User: The target is large ribosomal subunit protein uL23 from the Microgenomates group.

Target sequence: MKLSDVIIKPLITEKATGKAQIEVYTFVIHNQAGKAQIKTVLESIYKVKVKSVNITNRHGKTRRVGKYRLVKTLPNKKIAYVTLKSGQIDIFPKA

Starting nanobody, numbered sequentially along the chain: QVQLQESGGGLVQAGGSLRLSCAASGRTDDIYVTGWYRQAPGKERELVATIYASDYTDYADSVRGRFTIARDNAKNTVYLQMNSLNPEDTAVYYCNADTVDRRSFSSEEYWGQGTQVTVSS

The predicted pose of the binder on its target:
């Protein structure tokens, strides 16, 4: 399996930067990516040891648009929160 | 840039063993995964074995237990030890490596030229 099949990109937001302070790193992942795949790829890229991976589905929010309550569904996203056992992922800014 | 050079192919009798080598040169520190693929005449190229920089390995079901992938970091070389060979293992074997830029998350793929393995019955 290749990086492009597992992880789309790091998620670098103010909230994600805050989580990096406590060694929790945030990534946007492919829908079919599993915890073991994410662990293997990240350990290989960053030379770290992963303690755990927590995956959250973020379903597209439905929202009303315009006067006549048009419904628009946003694309689904999967987010992985990765806790390290050892090492650091240094692409996340420090606060 | 990475350059890959395979060696160690040849003719071997069924039941025999062969060891393939894939030597990497250039910017090898960026390699996070190396794999062996094979392509028999008239068939699609298939993944045989992979080794990650984390030392995790995986194998196709058809070779599990017979083939072993290993890495020698001092030589920047990945080996494929092939035991209990049968005629169905006859193919051109290709080394493949992926690099990643840890900051941009950009990746690149590199292939060797291939080495022929022929298993006679």
């Amino acid at each position: 399996m290749k990086l492009s099949d597992v992880i789309i990109k790091p998620l670098i937001t103010e909230k994600a930067t805050g989580k990096a302070q406590i060694e929790v790193y945030t990534f946007v992942i492919h829908n079919q990516a599993g915890k073991a795949q994410i662990k293997t790829v990240l350990e290989s890229i960053y030379k770290v040891k992963v303690k755990s991976v927590n995956i959250t589905n973020r379903h597209g929010k439905t929202r009303r648009v315009g006067k006549y309550r048009l419904v628009k569904t946003l694309p689904n996203k999967k987010i992985a929160y990765v806790t390290l056992k050892s090492g650091q992922i240094d692409i996340f800014p420090k606060a | 840039q990475v350059q890959l050079q395979e060696s160690g192919g040849g003719l071997v009798q069924a039941g025999g063993s062969l060891r393939l080598s894939c030597a990497a040169s250039g910017r090898t520190d960026d390699i996070y995964v190396t794999g062996w693929y094979r392509q028999a005449p008239g068939k699609e190229r298939e993944l045989v074995a992979t080794i990650y920089a984390s030392d995790y390995t995986d194998y196709a079901d058809s070779v599990r237990g017979r083939f072993t992938i290993a890495r020698d970091n001092a030589k920047n070389t990945v080996y494929l030890q092939m035991n209990s060979l049968n005629p169905e293992d006859t193919a051109v074997y290709y080394c493949n490596a992926d690099t990643v830029d840890r900051r941009s998350f950009s990746s690149e793929e590199y292939w060797g030229q291939g080495t022929q393995v022929t298993v006679s019955s």

Expert: All structures and binding outcomes discussed here are computed predictions, not measurements.

User: What happens with leucine in place of the binder's Ala53, serine in place of Asn96 and tryptophan in place of Phe105?

Expert: On the target, Ala53 touches Ser44, Asn96 hydrogen-bonds to Lys2, and Phe105 lies against Leu3, Ile7, Lys9, Pro10 and Tyr46. The variant shows a large predicted loss, so the starting design remains the parent. No reliable pose emerges. Tryptophan may be too bulky for that patch, but the three effects cannot be separated.

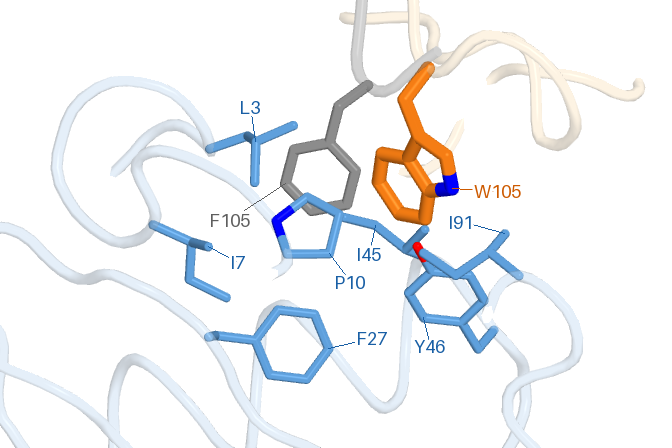
Tryptophan (orange) in place of Phe105 (gray), overlaid on the parent's pose, with target residues including Ile7, Pro10 and Tyr46 in blue. Each close-up shows one of several predicted models, with close polar atoms joined by dashes; the text counts only contacts that most of the models share.

User: What about asparagine in place of Asp29, phenylalanine in place of Tyr32 and leucine in place of Arg103?

Expert: Asp29 grazes target Lys47, and Arg103 target Ile91. Tyr32 contacts target Leu3, Ser44 and Ile45, hydrogen-bonding to the Leu3 backbone. The predicted effect is negative, and the binding geometry is uncertain. Losing the tyrosine hydroxyl could contribute, as could either other mutation.

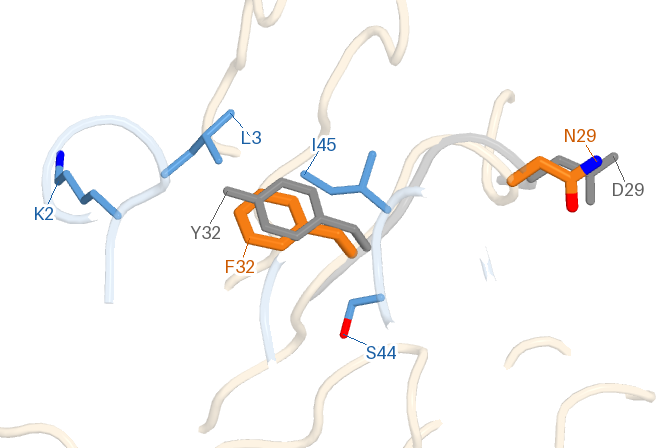
Phenylalanine in place of Tyr32 and asparagine in place of Asp29, with target Leu3, Ser44 and Ile45.

User: And aspartate in place of Ser54?

Expert: This CDR2 serine touches target Glu43 and hydrogen-bonds to target Ser44 through both backbone and side chain. The mutation is predicted to be very damaging. There is no dependable pose, but a negative charge beside Glu43 plausibly brings repulsion.

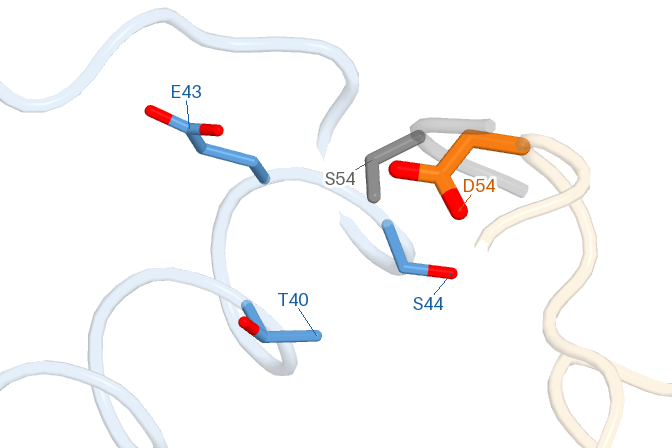
Aspartate in place of Ser54, with target Thr40, Glu43 and Ser44.

User: How does serine in place of Tyr52 fare?

Expert: Tyr52 in CDR2 covers target Met1, Thr40 and Ser44 and hydrogen-bonds to the Met1 backbone. The result is a predicted loss, with no trustworthy placement. Serine is probably too small to cover the surface that the ring spans.

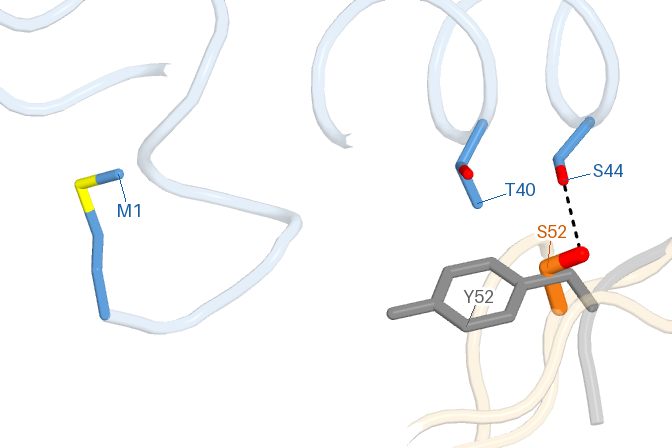
Serine in place of Tyr52, with target Met1, Thr40 and Ser44.

User: What about glutamine in place of Tyr32, glutamine in place of Asp98 and leucine in place of Phe105?

Expert: Tyr32 in CDR1 meets target Leu3, Ser44 and Ile45. In CDR3, Asp98 forms a salt bridge with target Lys2, and Phe105 occupies the patch around target Pro10. Together the mutations bring a large predicted gain, and this variant becomes the parent.

Gln32 hydrogen-bonds to target Ser44 and touches Ile45. Gln98 trades the salt bridge for hydrogen bonds to the backbone of target Met1 and Leu3. Leu105 leaves Leu3 but adds target Phe27 and Ile45. Elsewhere, binder Val33 reaches Leu3, Tyr37 takes over the Met1 backbone bond from Tyr52, and Arg102 forms a salt bridge with target Asp90. Smaller side chains at 32 and 105 may let the binder seat better, though this variant cannot apportion the credit.

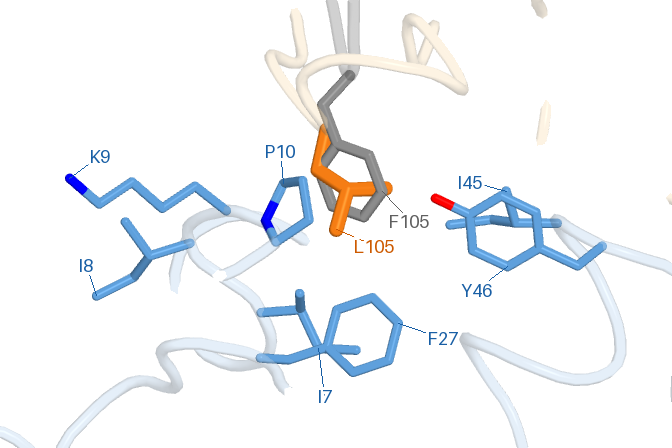
Leucine in place of Phe105, with target Ile7, Pro10, Phe27, Ile45 and Tyr46.

User: And aspartate in place of Ser54, aspartate in place of Tyr56 and tyrosine in place of Ser104?

Expert: The Ser54 backbone bonds to target Ser44, Tyr56 rests on target Thr40, and Ser104 skims target Ile8, Lys9 and Pro10. The predicted effect is strongly negative, and the pose is unresolved. Aspartate at 54 is a likely contributor, given its earlier effect alone.

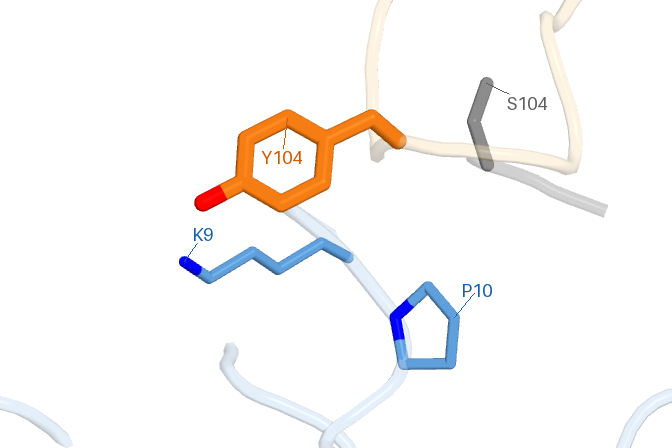
Tyrosine in place of Ser104, overlaid on the parent's pose, with target Lys9 and Pro10.

User: What comes of phenylalanine in place of Tyr52, asparagine in place of Tyr56 and arginine in place of Leu105?

Expert: Both tyrosines touch target Thr40, with Tyr52 also on Met1 and Ser44, while Leu105 fills the patch around target Phe27. A large loss is predicted, without a credible pose. Burying arginine's charge in that mostly nonpolar patch, near target Lys9, seems the likeliest cost.

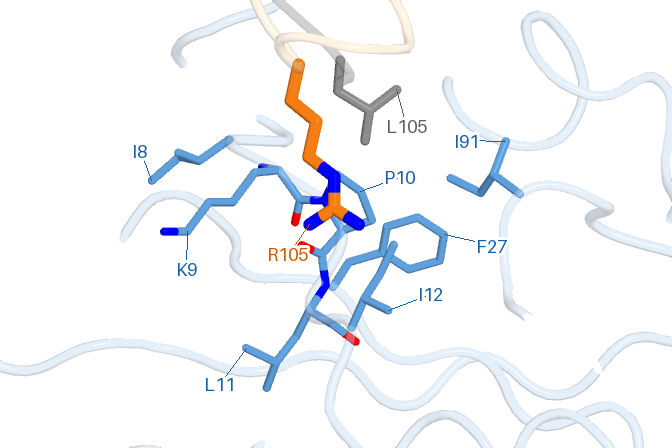
Arginine in place of Leu105, overlaid on the parent's pose, with target Lys9, Pro10 and Phe27.

User: And phenylalanine in place of Tyr52 alone?

Expert: In this parent, Tyr52 contacts target Met1, Thr40 and Ser44 without a hydrogen bond. The mutation is predicted to be advantageous and is carried forward. Phe52 touches target Met1, Thr40 and now Val41, although binder Tyr37 and Ala53 lose hydrogen bonds to the target. Shedding the hydroxyl may help the ring settle toward nonpolar Val41 in this setting.

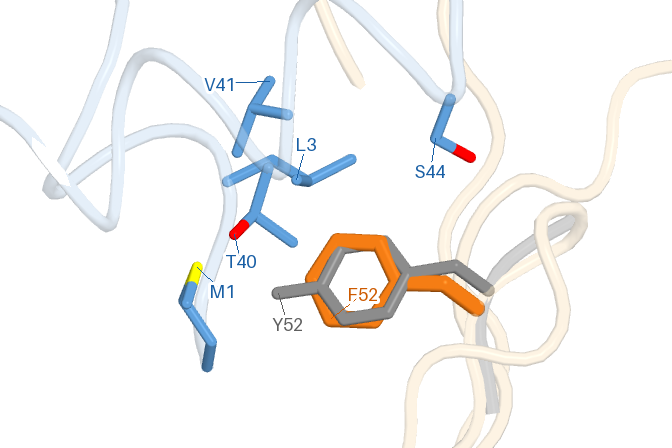
Phenylalanine in place of Tyr52, with target Met1, Thr40 and Val41.

User: What does tyrosine in place of Gln32 do?

Expert: Gln32 hydrogen-bonds to target Ser44 and lies against Ile45. Reversing it gives a large predicted loss. Tyrosine regains its bond to the target's Leu3 backbone, but binder Val33, Phe52 and Gln98 lose contact with target Leu3, Val41 and Lys2, respectively. The ring appears to make its own contacts at its neighbours' expense.

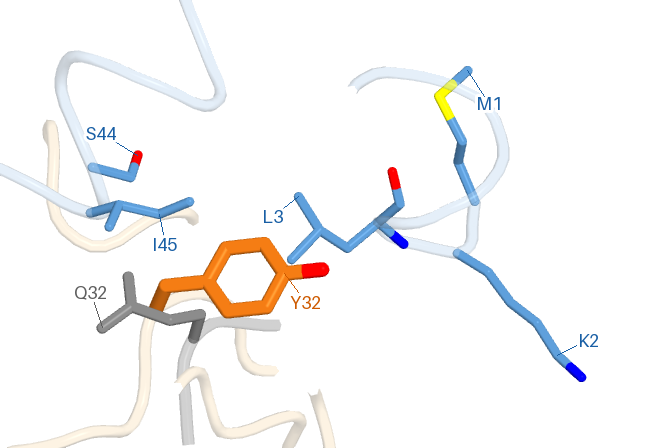
Tyrosine in place of Gln32, with target Leu3, Ser44 and Ile45.

User: How about leucine in place of Val33, isoleucine in place of Thr57 and threonine in place of Ser104?

Expert: Val33 touches target Leu3, Thr57 has no persistent contact, and Ser104 brushes target Ile8 through Pro10. The predicted effect is positive, making this the new parent. Leu33 spans target Met1 and Leu3, and binder Tyr37 recovers its Met1 backbone bond. Positions 57 and 104 gain no contacts, so leucine's longer reach is a plausible cause, though it is not isolated.

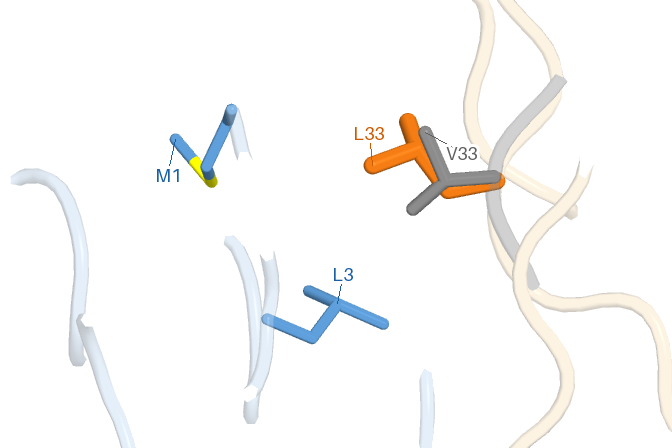
Leucine in place of Val33, with target Met1 and Leu3.

User: And leucine in place of Ser54, valine in place of Leu105 and asparagine in place of Ser107?

Expert: Ser54 sits on target Ser44, Leu105 reaches target Phe27 and its surroundings, and Ser107 grazes target Leu3 and Ser4. This combination is predicted to be highly damaging, and its contacts cannot be assigned. Valine may underfill the patch, or leucine at 54 may crowd the target helix.

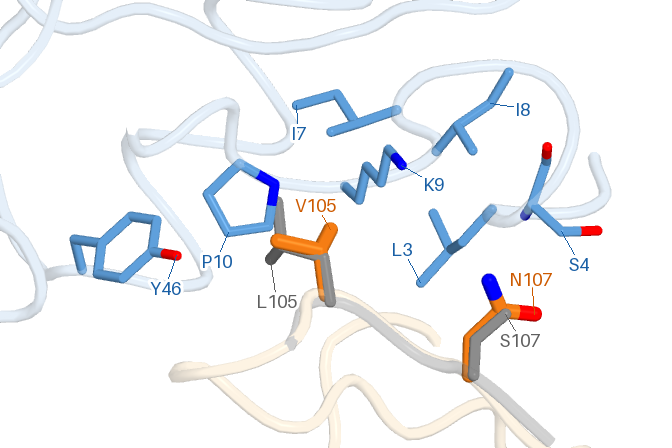
Valine in place of Leu105 and asparagine in place of Ser107, with target Leu3, Ser4, Ile7 and Pro10.

User: What about methionine in place of Arg102?

Expert: Arg102 lies against target Tyr46, bonds to it through its own backbone, and pairs with target Asp90. The predicted loss is large, and no clear pose results. Methionine keeps a long side chain but has no charge, which suggests that the salt bridge matters.

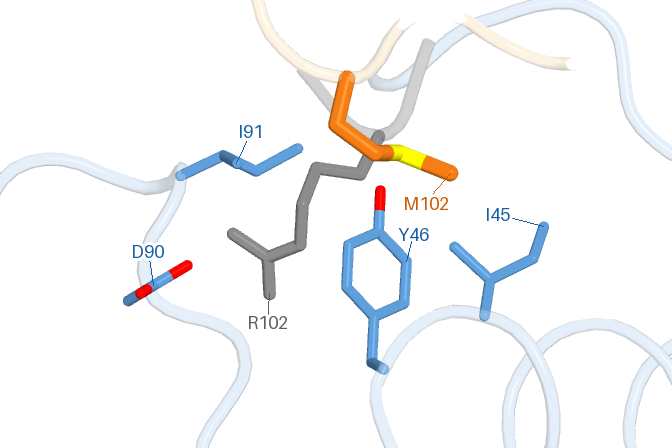
Methionine in place of Arg102, overlaid on the parent's pose, with target Tyr46 and Asp90.

User: And tyrosine in place of Gln32, histidine in place of Phe52 and leucine in place of Ala53?

Expert: All three parent residues meet target Ser44, Ala53 only faintly, and Phe52 also covers target Met1, Thr40 and Val41. The predicted effect is strongly negative, with the placement uncertain. Tyrosine at 32 could account for it, so little can be said about the other two.

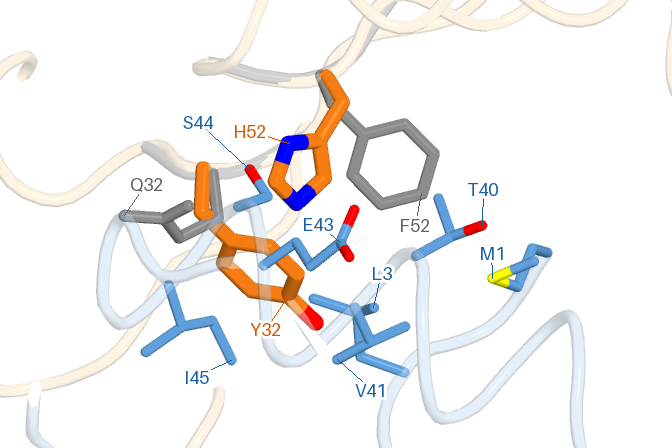
Histidine in place of Phe52 and tyrosine in place of Gln32, overlaid on the parent's pose, with target Met1, Val41 and Ser44.

User: What happens with tyrosine in place of Phe52?

Expert: Phe52 rests on target Met1, Thr40, Val41 and Ser44. Tyrosine is predicted to be tolerated, with essentially no change, and the parent keeps phenylalanine. The ring's contacts persist, though binder Leu33 loses Met1. Phenylalanine's earlier advantage thus seems to depend on the surrounding residues.

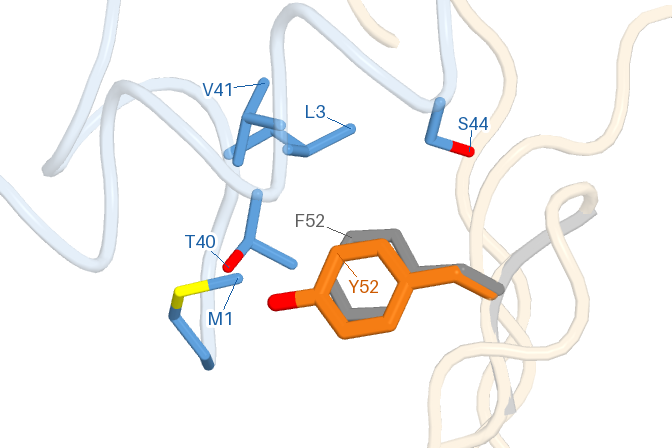
Tyrosine in place of Phe52, with target Met1, Thr40, Val41 and Ser44.

User: And threonine in place of Tyr56?

Expert: Tyr56 touches only target Thr40. The predicted effect is neutral, so the parent stays. Threonine makes the same contact, suggesting that a ring is unnecessary here.

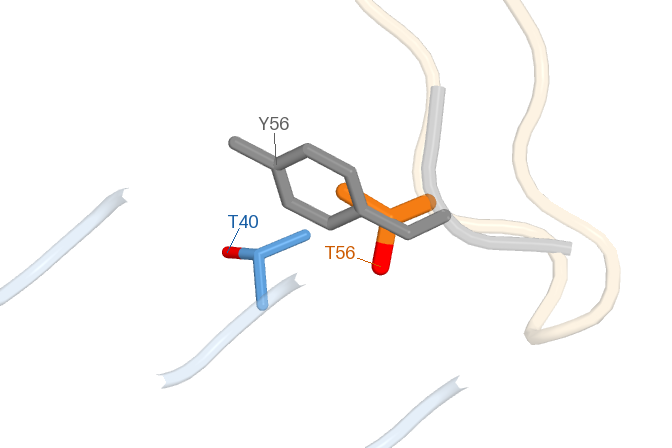
Threonine in place of Tyr56, with target Thr40.

User: How about tyrosine in place of Gln32, lysine in place of Tyr56 and phenylalanine in place of Leu105?

Expert: Gln32 bonds to target Ser44, Tyr56 meets target Thr40, and Leu105 sits in the patch around target Phe27. A large predicted loss follows. Lys56 keeps the Thr40 contact. Both new rings touch target Leu3, while binder Leu33 loses Met1 and Leu3, and Tyr37 loses its Met1 bond. The rings may prop the binder away from the target's N-terminus, although tyrosine at 32 could suffice.

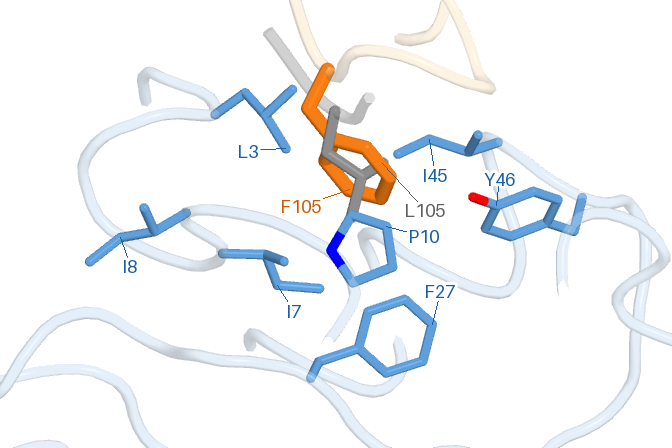
Phenylalanine in place of Leu105, with target Leu3, Ile7, Phe27 and Tyr46.

User: And isoleucine in place of Phe52, threonine in place of Ala53 and lysine in place of Tyr56?

Expert: Phe52 spans target Met1, Thr40, Val41 and Ser44, with Ala53 brushing Ser44 and Tyr56 on Thr40. The variant is predicted to be severely damaging. Ile52 and Lys56 touch only Thr40. Thr53 gains a hydrogen bond to Ser44, but binder Ser54 and Tyr37 lose their bonds to the target. Losing the ring's broad coverage probably contributes.

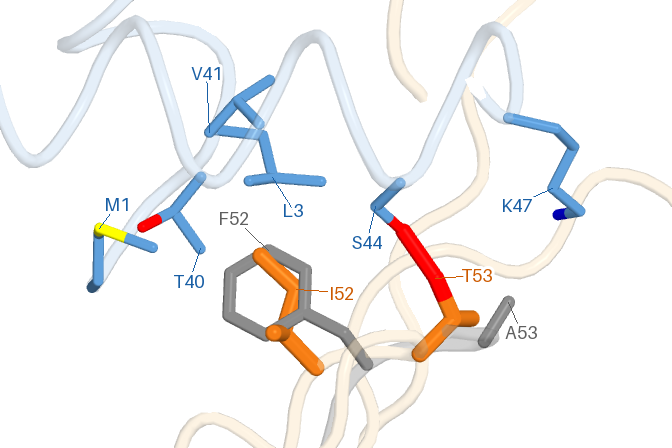
Isoleucine in place of Phe52 and threonine in place of Ala53, with target Met1, Thr40, Val41 and Ser44.

User: Which design is best overall?

Expert: It is the parent carrying Gln32, Leu33, Phe52, Ile57, Gln98, Thr104 and Leu105, with a confidently modelled interface and a large predicted gain over the start.

Its sequence: QVQLQESGGGLVQAGGSLRLSCAASGRTDDIQLTGWYRQAPGKERELVATIFASDYIDYADSVRGRFTIARDNAKNTVYLQMNSLNPEDTAVYYCNAQTVDRRTLSSEEYWGQGTQVTVSS

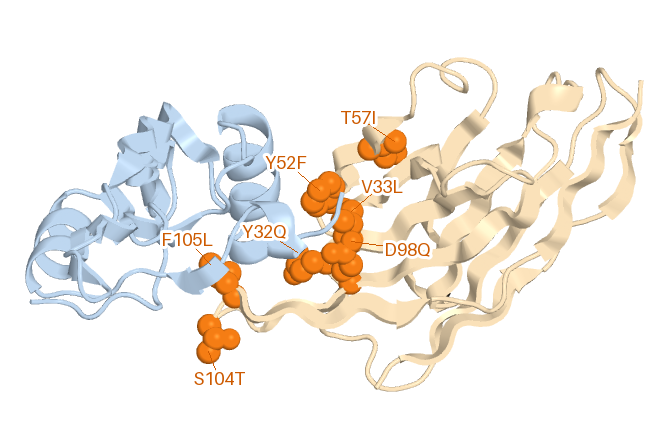
The whole complex, with the target pale blue, the binder pale orange and side chains that differ from the start as orange spheres.

User: What does this target want from a binder?

Expert: The predictions favor nonpolar side chains sized to their sites: leucine at 105 against target Ile7, Pro10, Phe27, Ile45 and Tyr46, leucine at 33 over target Met1 and Leu3, and phenylalanine or tyrosine at 52 on the target helix around Val41. They also favor polar links, from Gln32 to target Ser44, from Gln98 and Tyr37 to the target's N-terminal backbone, and from Arg102 to target Asp90. Support for Leu33, Gln98 and Leu105 comes only from combined mutations, and for Tyr37 only from modelled contacts. Position 56 accepts threonine as well as tyrosine.

The predictions argue against tyrosine at 32, aspartate at 54, a small residue at 52 and removing the charge at 102. Less directly, they also disfavor bulky or charged side chains at 105.